The site on this phage major tail tube protein posed a problem of mixed chemistry. Its strands offered aromatic and small nonpolar side chains among polar and charged ones, so a helical binder had to cover greasy patches while accommodating their water-loving neighbours. Nobody made these binders or tested them in a lab; every structure and binding effect here is a prediction.

The target sequence: MQNIKGHVNNHVTLYIEGMGFLGVGTFKTPDLVWKKAKFTGAAGEYERVYGAVEQLKASATIEVTNPIIYSSFANMDNASLTFATAINKENQDVTAERNVIKGSFDIKIDERKNGEIYKISLELSPQYWFQEVGGIPQVEIDMLGNIVKVQGRDILEKTRKALELF

The starting binder, a 90-residue miniprotein: DDDDDEEFEAFISFFSDDIAQLARKLYKKIIREKKKGGKKSLKKLLKKLKKMRKKVFENPDDYDDDEFDELIIALDILIVIAIIYIEELQ

Here is the predicted structure of the unmutated complex.
């Protein structure tokens, strides 16, 4: 465990709806990246966004004593995982960052400590990613529903409405 | 109920006895209030947990380094669990 006097705590709690607290570890949020196309103009090369985000990827390393995570793996594309951490804001104001990931994930068991603690790595393939900090939504992406919301702005609203006939 | 406690208990079993005992009591209270559907009681408990964390953080010299780390980690986990359960109760 890290000495955190004077430092922000960086551990993450894994929670699975219906199962409760599962373990503690680290979580890497998906990168928020636009798909781009490369063009050549008279003055040189440039890039433009063409209306889609890159495939979402996330990862985690958690320590658990119960391999119940395998039942969530069996949900295939329908797994729902929540990664949450406490954030020390302005020294005294503790809030939560909560990431809800829906999709699939792959499991790697990295080691066992004396037969009781599993250290496992998760490689997540989110179809849905929601991030909330202190109760305020920061990101919501639904790849199947064509939703990209960033800090309350619904970026694909017009595109989605134009496609409603289909 | 007691089966739901296994993972948290295993996690805190590596903590000093005093910190583990405190964390266990607080966790069980969170679980009891969630099962009763007591959203208001959970919110009061969350405020208590935040005040406890603030007091510990403001008085680091009252603890050795290991006790400080264990207590802050335990309180942060409990705070997150309480927040999650409050959201589950709407």
């Amino acid at each position: 465990m890290q000495n955190i006097k004077g430092h922000v705590n960086n551990h993450v709690t894994l929670y699975i709806e219906g199962m409760g607290f599962l373990g503690v570890g680290t979580f890497k949020t998906p990168d928020l990246v636009w798909k781009k196309a490369k063009f050549t103009g008279a003055a040189g090369e440039y890039e433009r966004v063409y209306g889609a985000v890159e495939q979402l990827k996330a990862s985690a390393t958690i320590e658990v004593t119960n391999p119940i995570i395998y039942s969530s793996f069996a949900n295939m594309d329908n797994a729902s995982l929540t990664f949450a951490t406490a954030i020390n804001k302005e020294n005294q104001d503790v809030t939560a960052e909560r990431n809800v990931i829906k999709g699939s994930f792959d499991i790697k068991i990295d080691e066992r400590k004396n037969g009781e603690i599993y250290k496992i790595s998760l490689e997540l393939s989110p179809q849905y990613w929601f991030q909330e900090v202190g109760g305020i939504p920061q990101v919501e992406i639904d790849m199947l529903g064509n939703i990209v919301k960033v800090q309350g702005r619904d970026i694909l609203e017009k595109t989605r409405k134009a496609l409603e006939l289909f | 109920d007691d089966d739901d406690d296994e993972e948290f208990e295993a996690f805190i079993s590596f903590f000093s006895d005093d910190i583990a005992q405190l964390a266990r009591k607080l966790y069980k209270k969170i679980i009891r209030e969630k099962k009763k559907g007591g959203k208001k009681s959970l919110k009061k408990l969350l405020k208590k947990l935040k005040k406890m964390r603030k007091k510990v953080f403001e008085n680091p010299d009252d603890y050795d380094d290991d006790e400080f780390d264990e207590l802050i980690i335990a309180l942060d986990i409990l705070i997150v669990i309480a927040i999650i359960y409050i959201e589950e109760l709407q």

Each variant was compared with the working design, the best one up to that point. Residues belong to the binder unless marked as the target's.

## Variant 1: P60->G

The loop residue P60 only grazed the target's K5. With P60->G, predicted binding held steady, and the edit was not kept. Glycine grazed the same lysine, while D65 lost its salt bridge to it, a first hint that this charge pair mattered little.

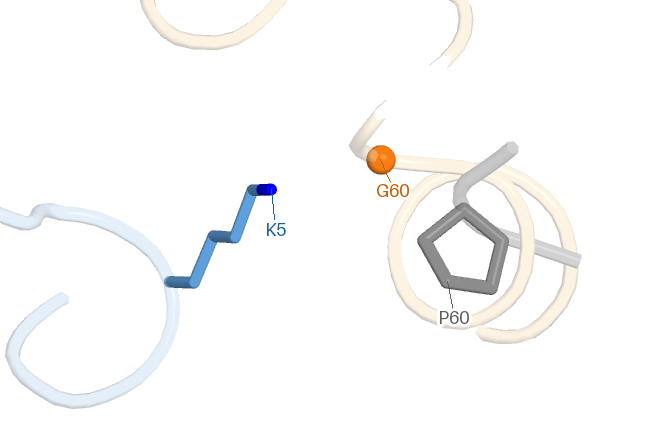
P60->G beside the target's K5, with the old side chain in gray, the new one in orange and target residues in blue. Each close-up shows one of several predicted models, with close polar atoms joined by dashes; the text goes by what most predictions agree on, which may be fewer bonds.

## Variant 2: F57->Y

F57, in helix 3, made glancing contact with the target's N88. F57->Y was expected to leave binding about unchanged, so phenylalanine stayed. The tyrosine lay against the target's K5 and D69 reached the target's I4, but the D65 salt bridge vanished. These shifts may have cancelled out.

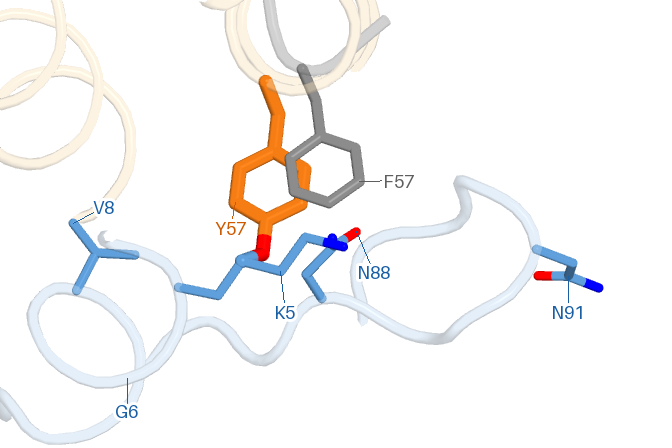
F57->Y with the target's K5, N88 and N91.

## Variant 3: E7->S/F11->Y

In helix 1, E7 rested on the target's F21 and N66, and F11 on its V24. E7->S/F11->Y enhanced modelled affinity, and this variant became the working design.

S7 touched the target's F21 and L22, while Y11 covered both its V24 and F21. Removing a charge beside an aromatic ring could lower the cost of burial, and tyrosine offered broader coverage. Neither edit was tried alone, so the credit belonged to the pair.

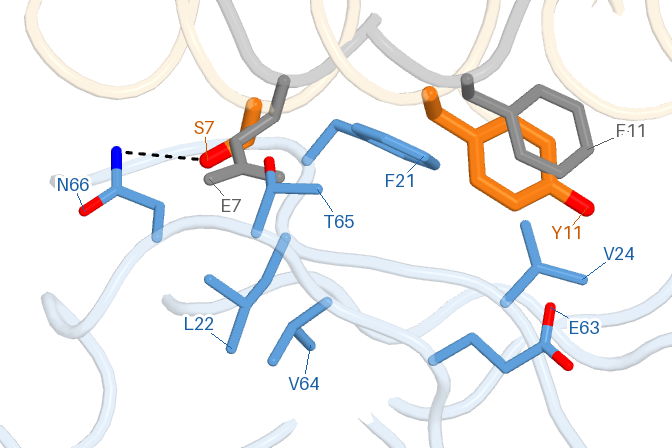
E7->S/F11->Y among the target's F21, L22, V24 and N66.

## Variant 4: K54->Y/D65->E

K54, in helix 3, leaned on the target's Q92, and D65, in helix 4, formed a salt bridge with its K5. K54->Y/D65->E made the binder bind no differently in the prediction and was set aside. Y54 kept the same partner, but E65 scarcely reached the lysine. Once again, that salt bridge looked dispensable.

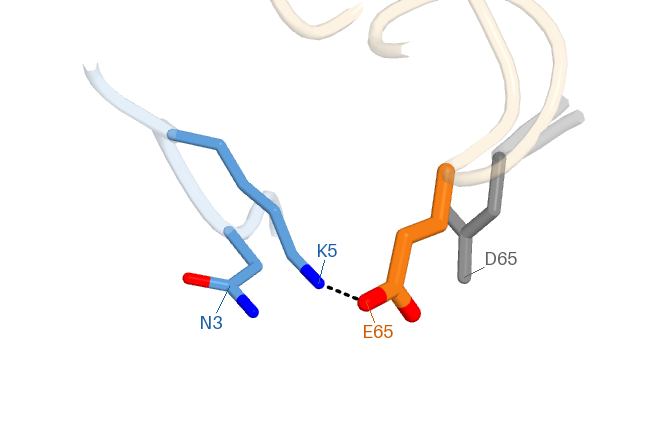
D65->E near the target's N3 and K5.

## Variant 5: I73->L

I73, in helix 4, had no consistent contact with the target. With I73->L, predicted binding rose, and the edit was carried forward.

L73 settled against the target's H11, although F14 and I72 lost contacts with the target's N114 and V8, respectively. Leucine branches farther from the backbone than isoleucine and generally suits helices better, so both reach and helix stability may have helped.

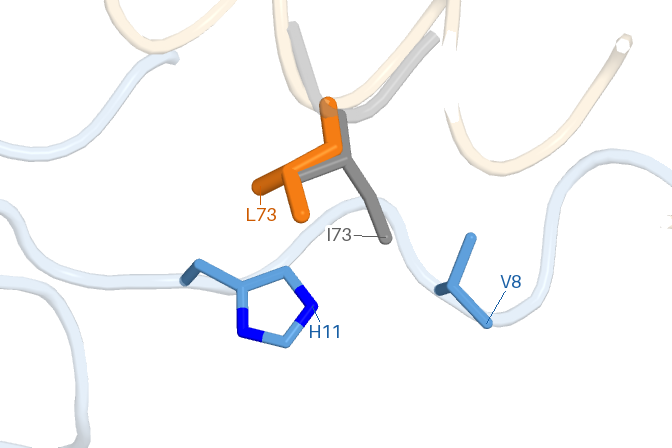
I73->L with the target's V8 and H11.

## Variant 6: K35->R/I81->L

K35, in helix 2, made no lasting target contact, while I81, in helix 4, sat against the target's F21. K35->R/I81->L was expected to strengthen binding, and both edits joined the working design.

R35 remained off the interface and L81 met the same ring. Leucine may have fitted it more comfortably, but the contacts did not explain the gain or show which edit supplied it.

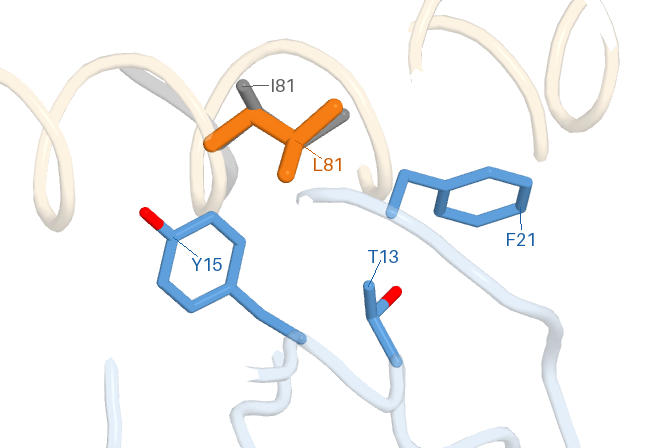
I81->L with the target's T13, Y15 and F21.

## Variant 7: D4->Q/I77->V

D4, in the N-terminal loop, brushed the target's M19, and I77, in helix 4, spanned its F21 and V24. D4->Q/I77->V diminished modelled affinity and was dropped.

Q4 lay on the target's G20 and F21 and hydrogen-bonded to the F21 backbone. Meanwhile, the shorter V77 no longer reached the target's V24, and L81 lost the target's F21. Thinner nonpolar packing was a plausible cause, though either edit could have been responsible.

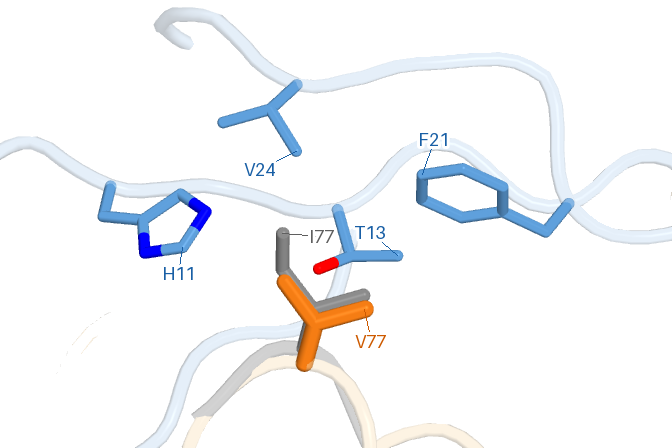
I77->V with the target's H11, T13, F21 and V24.

## Variant 8: D4->Q

Here D4, with its light touch on the target's M19, was changed alone. D4->Q made the binder bind far worse in the prediction, so aspartate stayed.

Q4 made the same new contacts, but S7 and L81 both lost the target's F21, and V80 lost its T13. The glutamine seemed to win its hydrogen bond by disturbing the packing around that ring. The previous variant's decline therefore could not be pinned on V77.

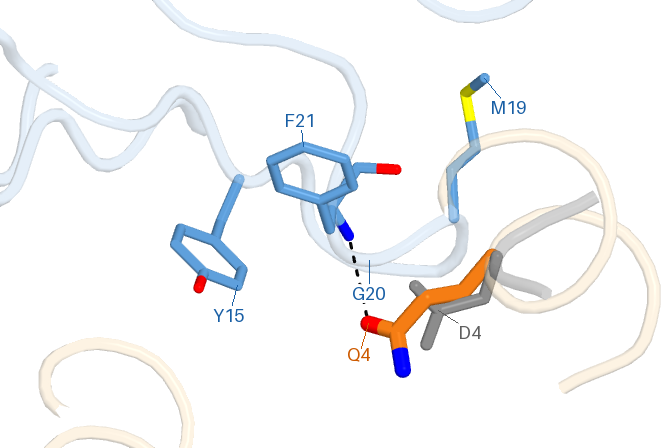
D4->Q beside the target's M19, G20 and F21.

## Variant 9: Y11->H/I77->L

Y11 and I77 each touched both F21 and V24 of the target. With Y11->H/I77->L, predicted binding fell sharply, and neither edit was kept.

H11 held both contacts, added the target's V64 and hydrogen-bonded to the backbone of its E63. L77 kept only the target's V24, and K50 and I84 each lost a contact. A more polar ring and a differently branched side chain may have sealed this greasy patch poorly, though their effects were not separated.

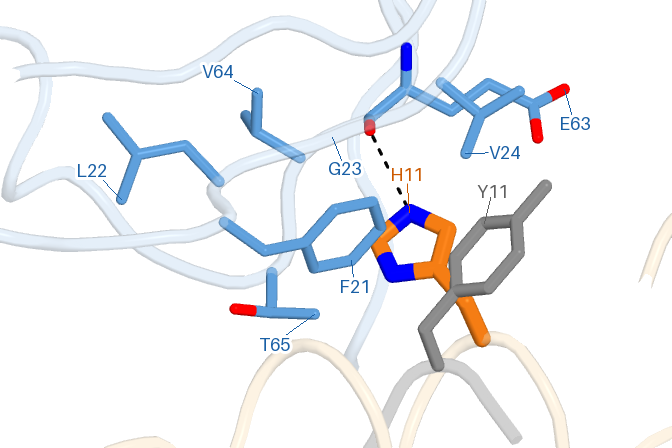
Y11->H with the target's F21, V24, E63 and V64.

## Variant 10: D4->M/K54->R/I84->V

D4 skimmed the target's M19, K54 lay on its Q92, and I84, in helix 4, covered its Y15 and T82. D4->M/K54->R/I84->V was expected to weaken binding, and the working design stood.

M4 reached the target's M19, G20 and I68, and R54 formed a salt bridge with its D93. However, V84 gave up the target's T82, L81 lost its F21, and both Y85 and E88 let go of its Y15. Gains at the rim apparently could not repay a looser hold on the two aromatics.

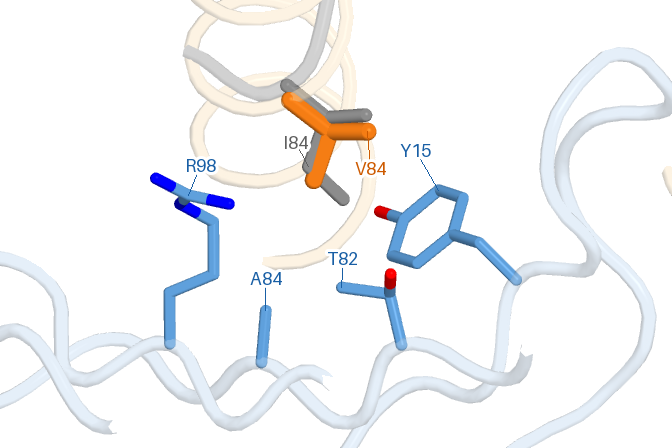
I84->V with the target's Y15, T82 and A84.

## Variant 11: E6->Q/I83->V/E87->S

E6, in helix 1, had no regular target partner. In helix 4, I83 grazed the target's A96 and R98, while E87 lay against that arginine but close to the target's E132. E6->Q/I83->V/E87->S enhanced modelled affinity, and all three edits were adopted.

Q6 stayed off the interface, V83 nestled against the target's A96, and S87 only brushed its R98. Relief of repulsion between the two glutamates was a likely contributor, as was a snugger valine, but no edit was isolated.

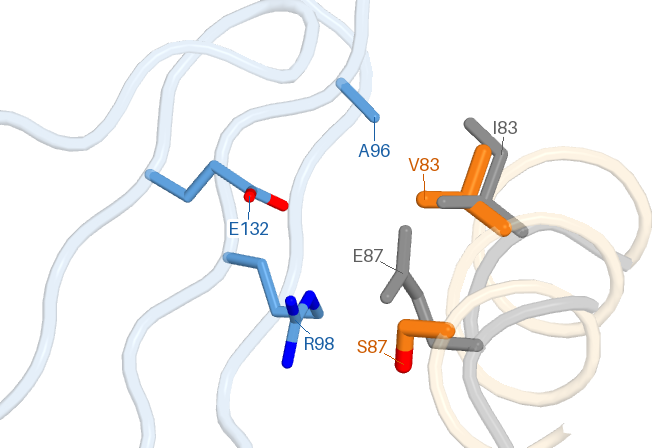
E87->S and I83->V with the target's A96, R98 and E132.

## Variant 12: E70->N/I72->M/V80->L

In helix 4, E70 and I72 lacked stable target contacts, whereas V80 sat on the target's T13, A84, T85 and A86. E70->N/I72->M/V80->L made the binder bind much worse in the prediction and was discarded.

N70 and M72 found no partners, and L80 traded the target's T13 for its A96. Leucine may have been too bulky where the helix lay close to the strands, although the other edits could have unsettled the helix itself.

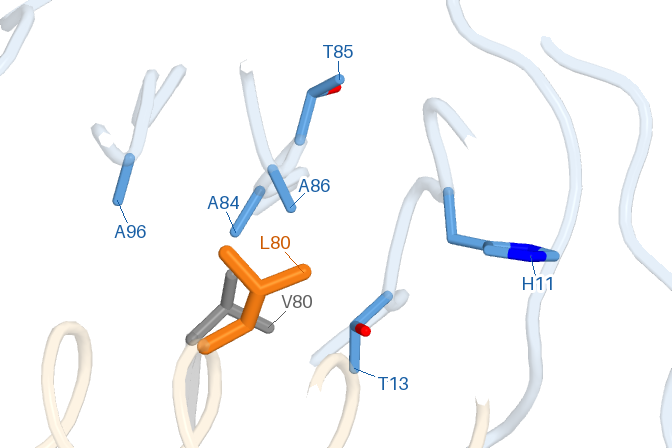
V80->L over the target's T13, A84, T85, A86 and A96.

## Variant 13: D4->Q

In the updated working design, D4 had no persistent target contact. With D4->Q, predicted binding dropped, and the edit was again left out. Q4 bonded to the backbone of the target's F21 while S7 and L81 lost that residue, supporting the idea of competition around the ring.

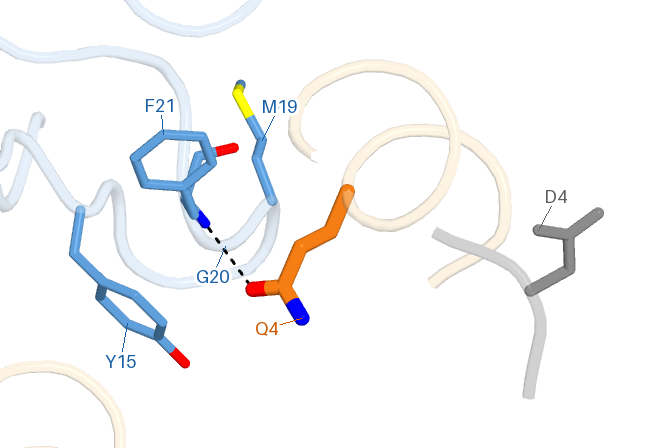
D4->Q near the target's G20 and F21, with the old binder laid onto the new pose.

## Variant 14: D3->I/E58->K

Neither D3, in the N-terminal loop, nor E58, in helix 3, held on to the target. D3->I/E58->K was expected to weaken binding and was not retained. I3 met the target's I68, D4 bonded to the backbone of its G20, and K58 found no partner. The contacts left this decline unexplained.

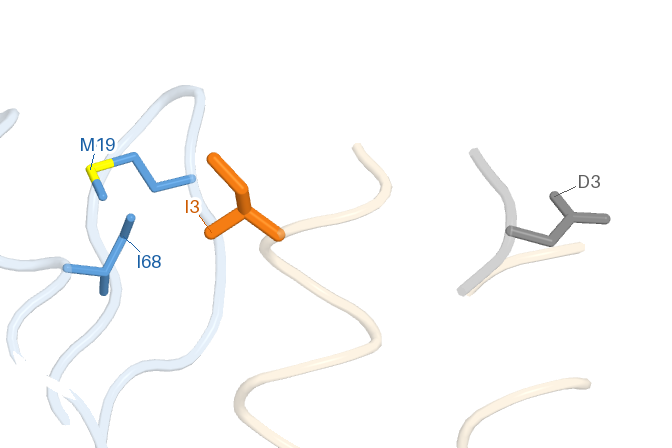
D3->I near the target's M19 and I68, with the old binder laid onto the new pose.

## Variant 15: D4->Q/K54->R

D4 had no steady partner, while K54 by now formed a salt bridge with the target's D93. D4->Q/K54->R diminished modelled affinity and was rejected.

R54 preserved the bridge and added the target's Q92. Q4 took its familiar place on the target's G20 and F21, and L81 again left F21 for the target's Y15. Since D4->Q alone had also lowered predicted binding, arginine was not necessarily at fault.

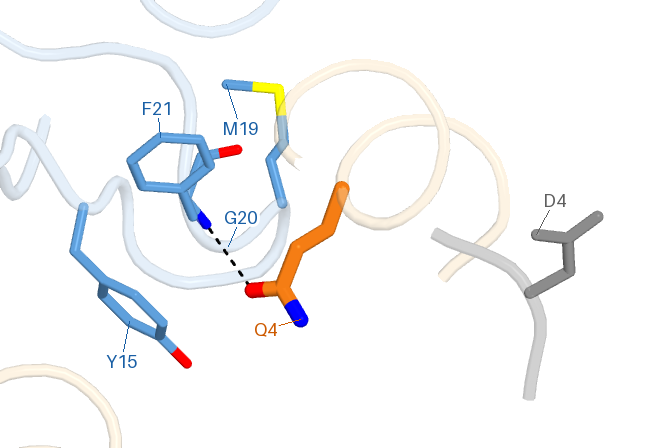
D4->Q with the target's Y15, G20 and F21, the old binder laid onto the new pose.

## What this target wants

The best design was variant 11, carrying E6->Q, E7->S, F11->Y, K35->R, I73->L, I81->L, I83->V and E87->S. It was predicted to bind far better than the start, with a confidently modelled interface.

Its sequence: DDDDDQSFEAYISFFSDDIAQLARKLYKKIIREKRKGGKKSLKKLLKKLKKMRKKVFENPDDYDDDEFDELILALDILIVLAVIYISELQ

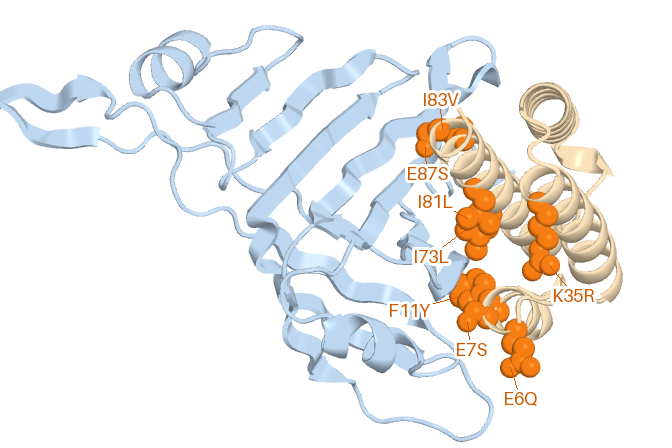
The final complex, with the target in pale blue, the binder in pale orange and side chains that differ from the start as orange spheres.

The predictions favored a close, mostly nonpolar wrap around the target's F21 and V24, built from aromatic F8 and Y11, aliphatic I77 and L81, and a small, neutral S7. Nearby, F14 covered the target's T65 and its G115 to I117 loop. Along helix 4, they favored compact valines at 80 and 83 over the target's A84 to A86 and A96, with I84, Y85 and a hydrogen bond from E88 holding the target's Y15. Leucine was preferred at 73, though its contact did not persist in the final model.

At the edges, the favored design had a neutral serine at 87 near the target's E132, a hydrogen bond from R53 to the target's N88, and a positive charge at 54 for its D93. The salt bridge to the target's K5 appeared optional.

The clearest thing to avoid was glutamine at 4. Variants that enlarged V80, shortened I84 or replaced Y11 or I77 also fared worse, though always alongside other edits. Overall, the predictions favored preserving the packing on the target's F21 and Y15 over adding hydrogen bonds at its expense.